The target was the RNA 2',3'-cyclic phosphodiesterase from Jannaschia.

Target sequence: MRAFVGLPLPEPWIDPLLRAQSRLPGGRPVPEDDLHLTLAFLDDQTEDKLEALHDLLDARRDRAAVLEPLAFAVFGAGRARLVALDLRATPDLSALRDGVRNAVRRAGIDLPRERFRPHVTLLRYPASAPPEGDRLMRALTGLGAPAITPAPAPAVAMWTSRLTPSGPIYDQVATYPLVAA

Starting minibinder: MTREEFLEIIEEFIEIQGEDAVDQLEDIIESFTEDELEEMYELLEDRLEEDESEARIFMAVVKRALENR

Folding the sequences together gives this model.
Amino acid sequence: MRAFVGLPLPEPWIDPLLRAQSRLPGGRPVPEDDLHLTLAFLDDQTEDKLEALHDLLDARRDRAAVLEPLAFAVFGAGRARLVALDLRATPDLSALRDGVRNAVRRAGIDLPRERFRPHVTLLRYPASAPPEGDRLMRALTGLGAPAITPAPAPAVAMWTSRLTPSGPIYDQVATYPLVAA
Amino acid sequence: MTREEFLEIIEEFIEIQGEDAVDQLEDIIESFTEDELEEMYELLEDRLEEDESEARIFMAVVKRALENR
């Protein structure tokens, strides 16, 4: 079962991000319920390991990190692969990520080393889609800086995903409370 | 596809990270021939010897694609 642990978005961010998606050409917008910031990608895991992780995450009372938007960004060197909202890797957000990843490792799930670049994926550009080229870059320029105020992360959540012919489908299967900042 | 083009794809997905990188890699390699999948797997093995952590996830993705051919 493919899974990941991350943060759902602060409620005030939702409508501005949906509007930003609608102003960008092409691609597949991430559905409202799937918008998130990933802290740990688990890949395929057994149910026993996911149950152990659930117990460890449910026992935690981490502090809610304030999420700080930086900019809209395009990922992909040769052509756009995704558009995301980049966030600042604050000490509090990095500490929350480290705590979650520690719980994952204690559940017996191996995690590779990664640099932390916190981001929220807004649109995905599949290889089958025509390249957007200058049209996307002009739209990003017109969009400007994110009109999104820093806000505390509302919870930690676990998602599962499954592949379909149209791409992955995400299911949020658990949430874990954070202590107010 | 040239060897350099495969390497650019690998570095791109190391930058993207996580489920987004896996999802995008799965999308791209869906159109790969078996020979292209084998070439990418070999390049990921070489990358893993140099930078062990990040290439392992992508090798698993390519291996699953080879097994499904």

Every structure and binding outcome described here was computed rather than measured.

The first mutant, V22Y, came out level with the starting design in the prediction. The binder's Val22, in helix 2, lay against target Phe41. Tyrosine kept that contact and added a hydrogen bond to target Asp43, but binder Asp23 lost its hydrogen bond to target Tyr170. Gain and loss may have cancelled, and the starting design remained the reference, the design on which further mutants were built.

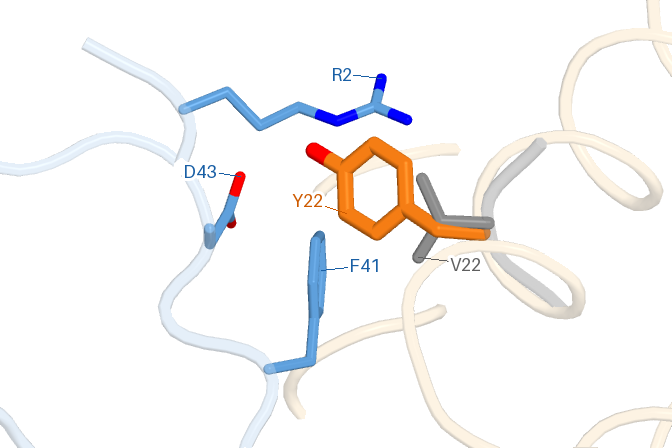
V22Y beside target Phe41 and Asp43, with the old side chain gray, the new one orange and target residues blue. Throughout, dashed lines are the polar contacts of just the one model drawn; the text counts only contacts that most of the models share.

E19M left predicted binding about the same and was not kept. Binder Glu19 rested against target Phe4, Thr38 and Phe41 and hydrogen-bonded to His36 and Thr38. Methionine gave up those bonds but stayed against both phenylalanines and reached target Arg2 and Tyr170, so nonpolar packing may have compensated.

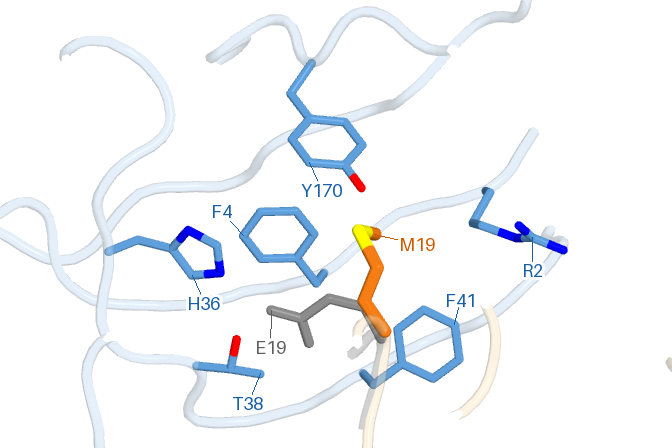
E19M among target Phe4, His36, Thr38, Phe41 and Tyr170.

With S53I, the modelled interaction was essentially unchanged. Binder Ser53, in helix 4, sat against the target loop at Pro112 and Arg113 and hydrogen-bonded to the Arg113 backbone. Isoleucine, which has no hydroxyl, only grazed these residues, suggesting that the serine's bond was dispensable. The reference kept serine.

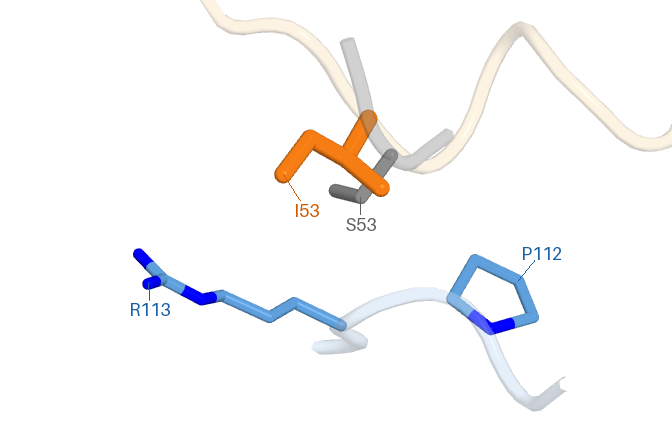
S53I next to target Pro112 and Arg113.

The pair I28N and R64H was predicted to destabilize the complex and was dropped. Binder Ile28 had leaned on target Arg81, while binder Arg64 formed a salt bridge with target Asp43 despite lying near the positive Arg2. The mutant could not be placed reliably on the target. Losing either the nonpolar contact or the charge pair could have been responsible.

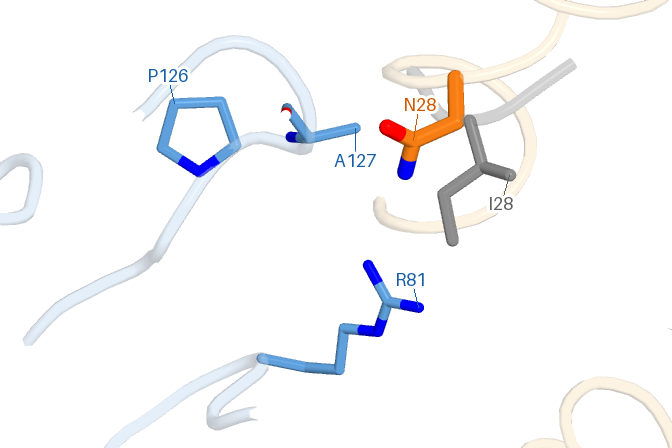
I28N overlaid on the reference pose, near target Arg81, Pro126 and Ala127.

A mutant combining E26Y, I28S and R64W came out behind in the prediction. It removed the charges that paired binder Glu26 with target Arg2 and binder Arg64 with target Asp43, and it made position 28 small and polar. No dependable binding geometry emerged to show which loss mattered, and the reference stood.

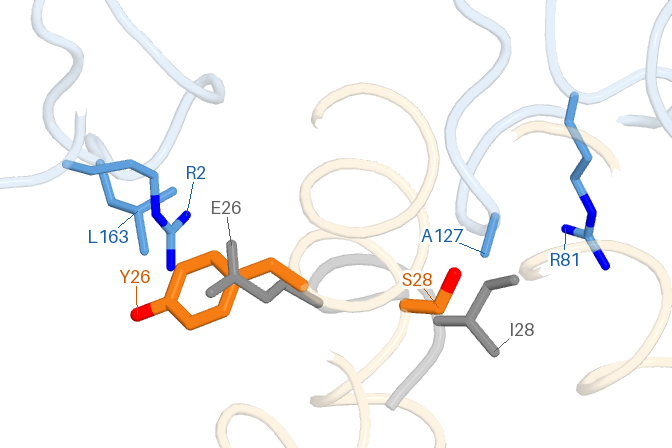
E26Y and I28S overlaid on the reference pose, with target Arg2, Arg81, Ala127 and Leu163.

E19L together with V22A was expected to give a weaker binder and was set aside. Both original residues touched target Phe41. Leucine could not reproduce the glutamate's hydrogen bonds, and alanine offered less packing surface than valine. That may have loosened this patch, although the mutant's placement was too uncertain to tell.

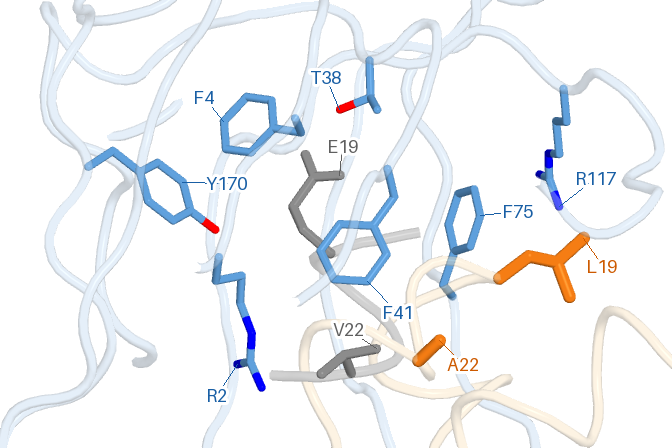
E19L and V22A overlaid on the reference pose, around target Phe4, Thr38 and Phe41.

A60K was predicted to boost binding and became the reference. Binder Ala60, in helix 4, had no consistent contact with the target, whereas the longer lysine just reached target Asp43. Attraction between opposite charges is a plausible reason, though the contact was faint. Elsewhere, binder Asp23 exchanged its hydrogen bond to target Tyr170 for contact with Leu163.

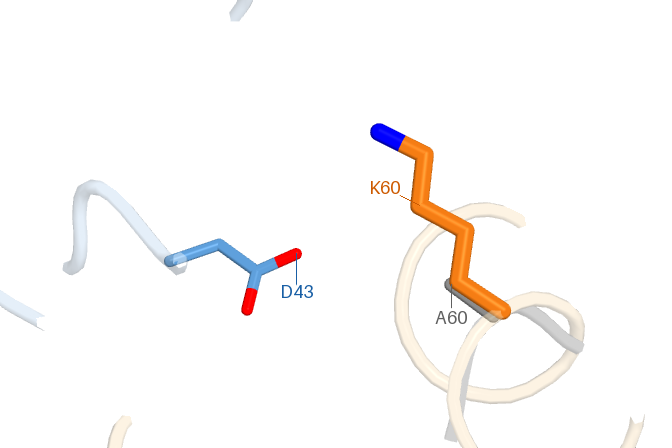
A60K and target Asp43.

On adding E8Q and D23E, the modelled interaction got stronger, and both were carried forward. Binder Asp23 had formed a salt bridge with target Arg2 and lain against Leu163 and Pro168. Glutamate, one carbon longer, left Arg2 and Leu163, settled against Pro168 and Tyr170, and hydrogen-bonded to the tyrosine. In helix 1, binder Gln8 brushed target Ala77 and Gly78, where Glu8 had made no lasting contact. Longer reach at position 23 may have helped, but neither substitution was tested alone.

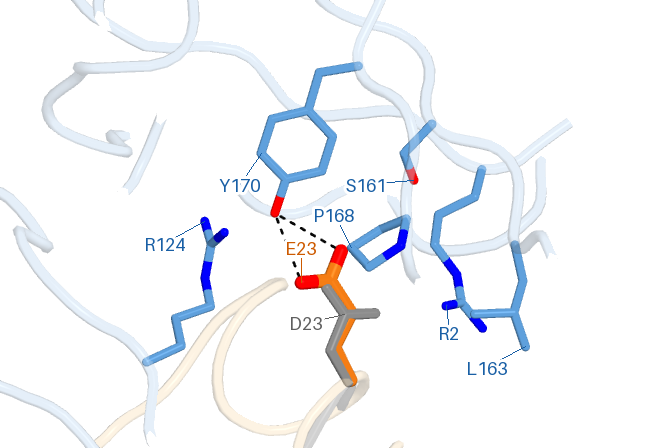
D23E with target Arg2, Leu163, Pro168 and Tyr170.

S53E was predicted to stabilize the complex and joined the reference. Like serine, the glutamate touched target Pro112 and hydrogen-bonded to the Arg113 backbone, but it also formed a salt bridge with that arginine. Since isoleucine had made no difference here, charge probably mattered more than size. Binder Arg56 also gained contacts with target Asp110 and Pro112, as did binder Glu15 with target Phe75.

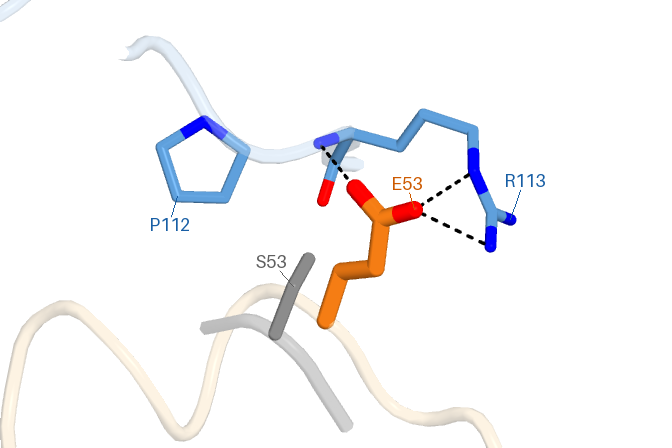
S53E beside target Pro112 and Arg113.

Together, E26D, F32W and I57H were predicted to diminish binding, so the reference was unchanged. Binder Asp26 preserved the salt bridge to target Arg2, and neither aromatic residue at position 32 engaged the target. Binder Ile57 had touched target Pro112 and Glu114, whereas histidine lay against Phe41 and Pro112 and hydrogen-bonded to Asp43. Nearby salt bridges shifted, with binder Lys60 moving from target Asp110 to Asp43 and binder Arg64 from Asp43 to Asp44. These contacts did not readily explain the setback.

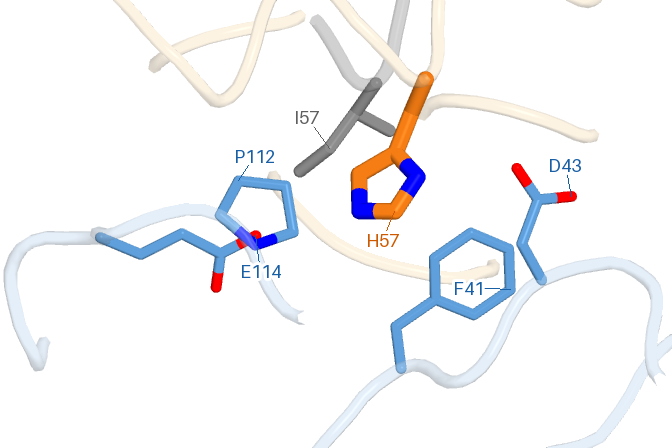
I57H among target Phe41, Asp43, Pro112 and Glu114.

E19L on its own came out far behind in the prediction and was discarded. The hydrogen bonds from binder Glu19 to target His36 and Thr38 disappeared, along with its packing against Phe4, Thr38 and Phe41. Leucine instead met target Pro112, in another part of the site, which suggests that the binder had shifted in this model.

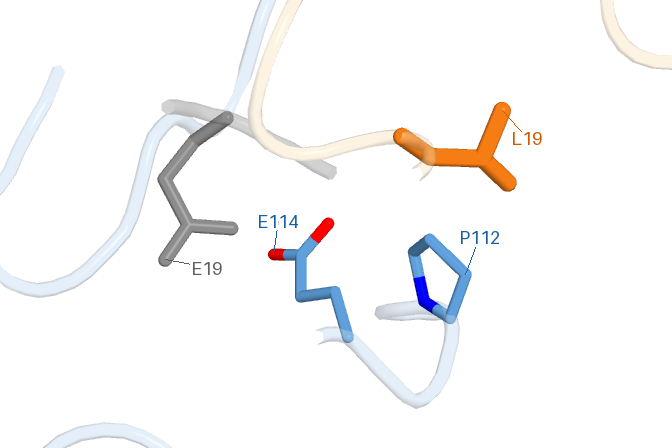
E19L near target Pro112 and Glu114, with the reference binder overlaid on the mutant's pose.

The mutant carrying D51G, E54Q and I57H came out ahead in the prediction and became the reference. Glycine removed a salt bridge between the binder's loop residue Asp51 and target Arg113. Binder Gln54 settled against target Glu114, which Glu54 had only skimmed, perhaps because the two acids repelled. Binder His57 again met target Phe41, Pro112 and Asp43, with the same shifts of binder Lys60 and Arg64. Those contacts had also appeared in a losing mutant, so histidine alone could not be credited.

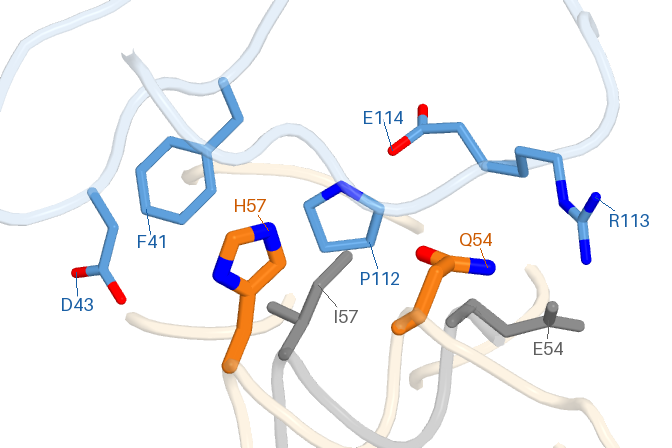
I57H and E54Q with target Phe41, Asp43, Pro112, Arg113 and Glu114.

With E15I, E19D and E23K, the modelled interaction got much weaker, and none was kept. Isoleucine removed the charge that paired binder Glu15 with target Arg117, aspartate shortened the side chain that reached target His36 and Thr38, and lysine put a positive charge near target Arg2 and Arg124. Any of these could have hurt, but the prediction gave no trustworthy arrangement of the complex.

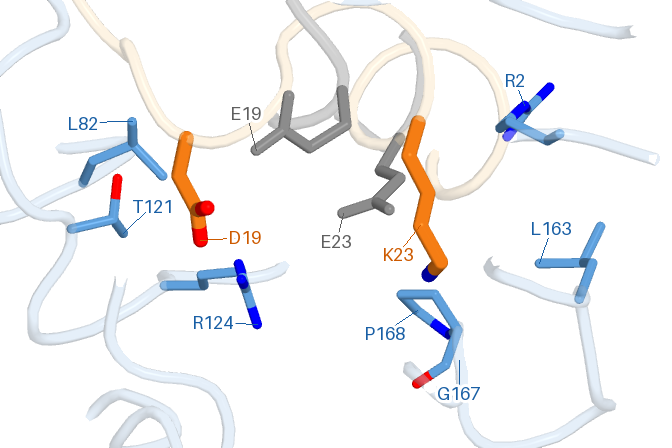
E19D and E23K overlaid on the reference pose, with target Arg2, Thr121, Arg124 and Pro168.

Q17G, E19L and E30M together were predicted to bind about as well as the reference, which stayed in place. Glycine lost the hydrogen bond from binder Gln17 to the target Arg115 backbone, and position 30 remained out of contact. This time binder Leu19 stayed against target Phe4 and Phe41. In helix 1, binder Glu11 and Ile14 picked up target Arg115, while contacts with target Phe75, Gly78 and Arg81 were lost. A more flexible loop at Gly17 may have let the binder accommodate leucine.

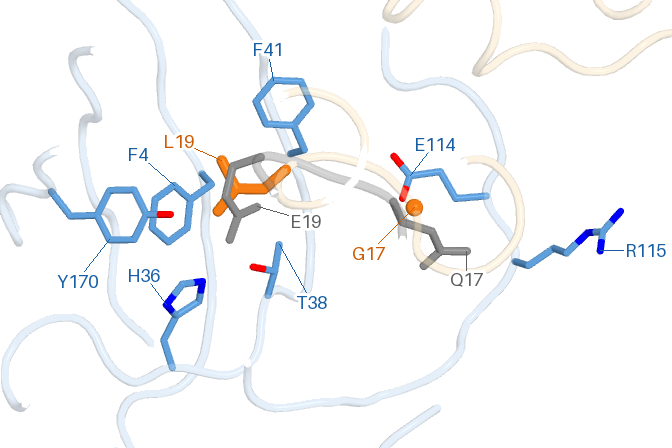
E19L and Q17G with target Phe4, His36, Thr38, Phe41, Glu114 and Arg115.

Q24M made no appreciable difference to predicted binding and was not adopted. Binder Gln24, in helix 2, hydrogen-bonded to the backbone of target Arg81. Methionine lay against the same residue instead, apparently an even trade of a polar bond for packing.

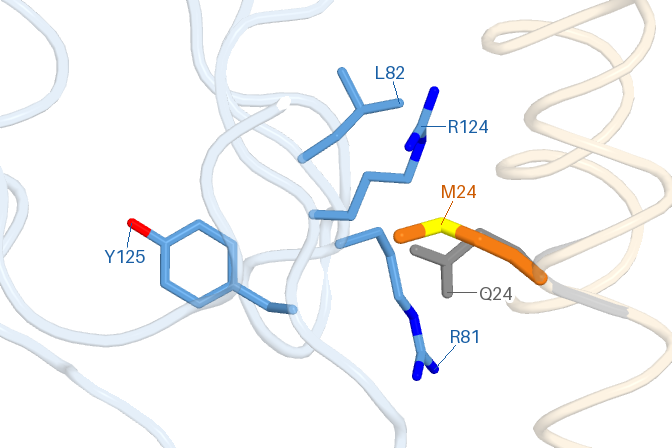
Q24M near target Arg81, Leu82, Arg124 and Tyr125.

The combination of Q24F, E26Y and K60M was expected to be a weaker binder and was dropped. Binder Phe24 rested on target Arg81 in place of the backbone hydrogen bond, and binder Tyr26 touched target Leu163 in place of the salt bridge to Arg2. Binder Met60 lost the lysine's pairing with target Asp43. The lost charge pairs may have outweighed both the new packing and a new salt bridge from binder Glu23 to target Arg124.

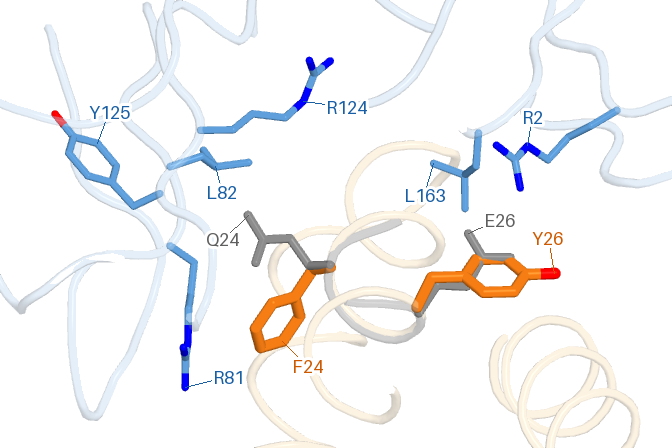
Q24F and E26Y with target Arg2, Arg81, Arg124 and Leu163.

Q17G with Q24M came out even with the reference in the prediction and was not carried forward. Both glutamines' hydrogen bonds to the target backbone were lost, while binder Met24 lay against target Arg81 and Leu82. Helix 1 changed partners just as in the earlier Gly17 mutant, pointing to glycine as the likely cause of that rearrangement.

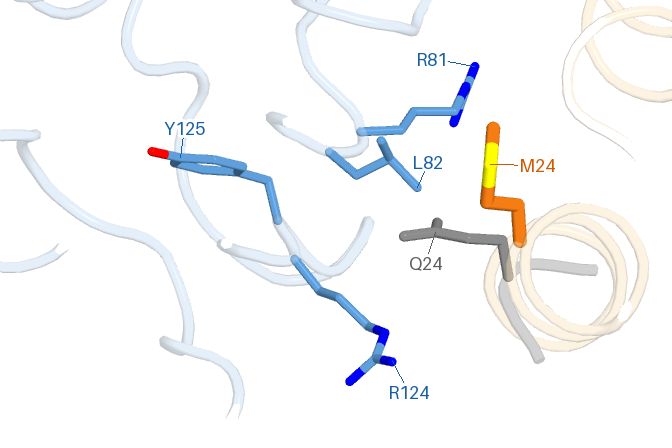
Q24M in the double mutant, beside target Arg81, Leu82, Arg124 and Tyr125.

The best design overall carried E8Q, D23E, D51G, S53E, E54Q, I57H and A60K, and it came out far ahead of the starting design in the prediction, with a confidently modelled interface.

Final minibinder: MTREEFLQIIEEFIEIQGEDAVEQLEDIIESFTEDELEEMYELLEDRLEEGEEQARHFMKVVKRALENR

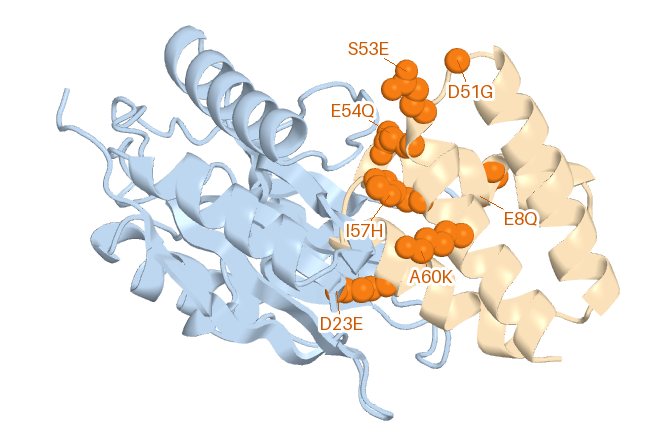
The whole final complex, with the target pale blue, the binder pale orange and side chains that differ from the start as orange spheres.

Overall, the predictions favored a binder that met this target's arginines with acidic side chains. Binder Glu12, Glu15, Asp20, Glu26 and Glu53 paired with target Arg81, Arg117, Arg124, Arg2 and Arg113, respectively, although only Glu53 was tested in isolation and positions 12 and 20 were never varied. Helix 4 supplied the opposite charge, with binder Arg56, Lys60 and Arg64 facing target Asp110, Asp43 and Asp44. Binder Ile16 and Val22 provided nonpolar surface against target Phe75 and Phe41. Glu23 reaching target Tyr170, a neutral Gln54 beside target Glu114 and His57 bonding to target Asp43 were each favored as part of a combination.

At binder position 19, the predictions most consistently supported glutamate, bonded to target His36 and Thr38. Nonpolar replacements at best broke even, and only when they stayed against target Phe4 and Phe41. Binder positions 17, 22 and 24 tolerated glycine, tyrosine and methionine, respectively, without gain. The changes to avoid, all seen only in combinations, were removing the charge at positions 15, 26, 60 or 64, shortening Glu19, reversing the charge at 23 and making Ile28 polar.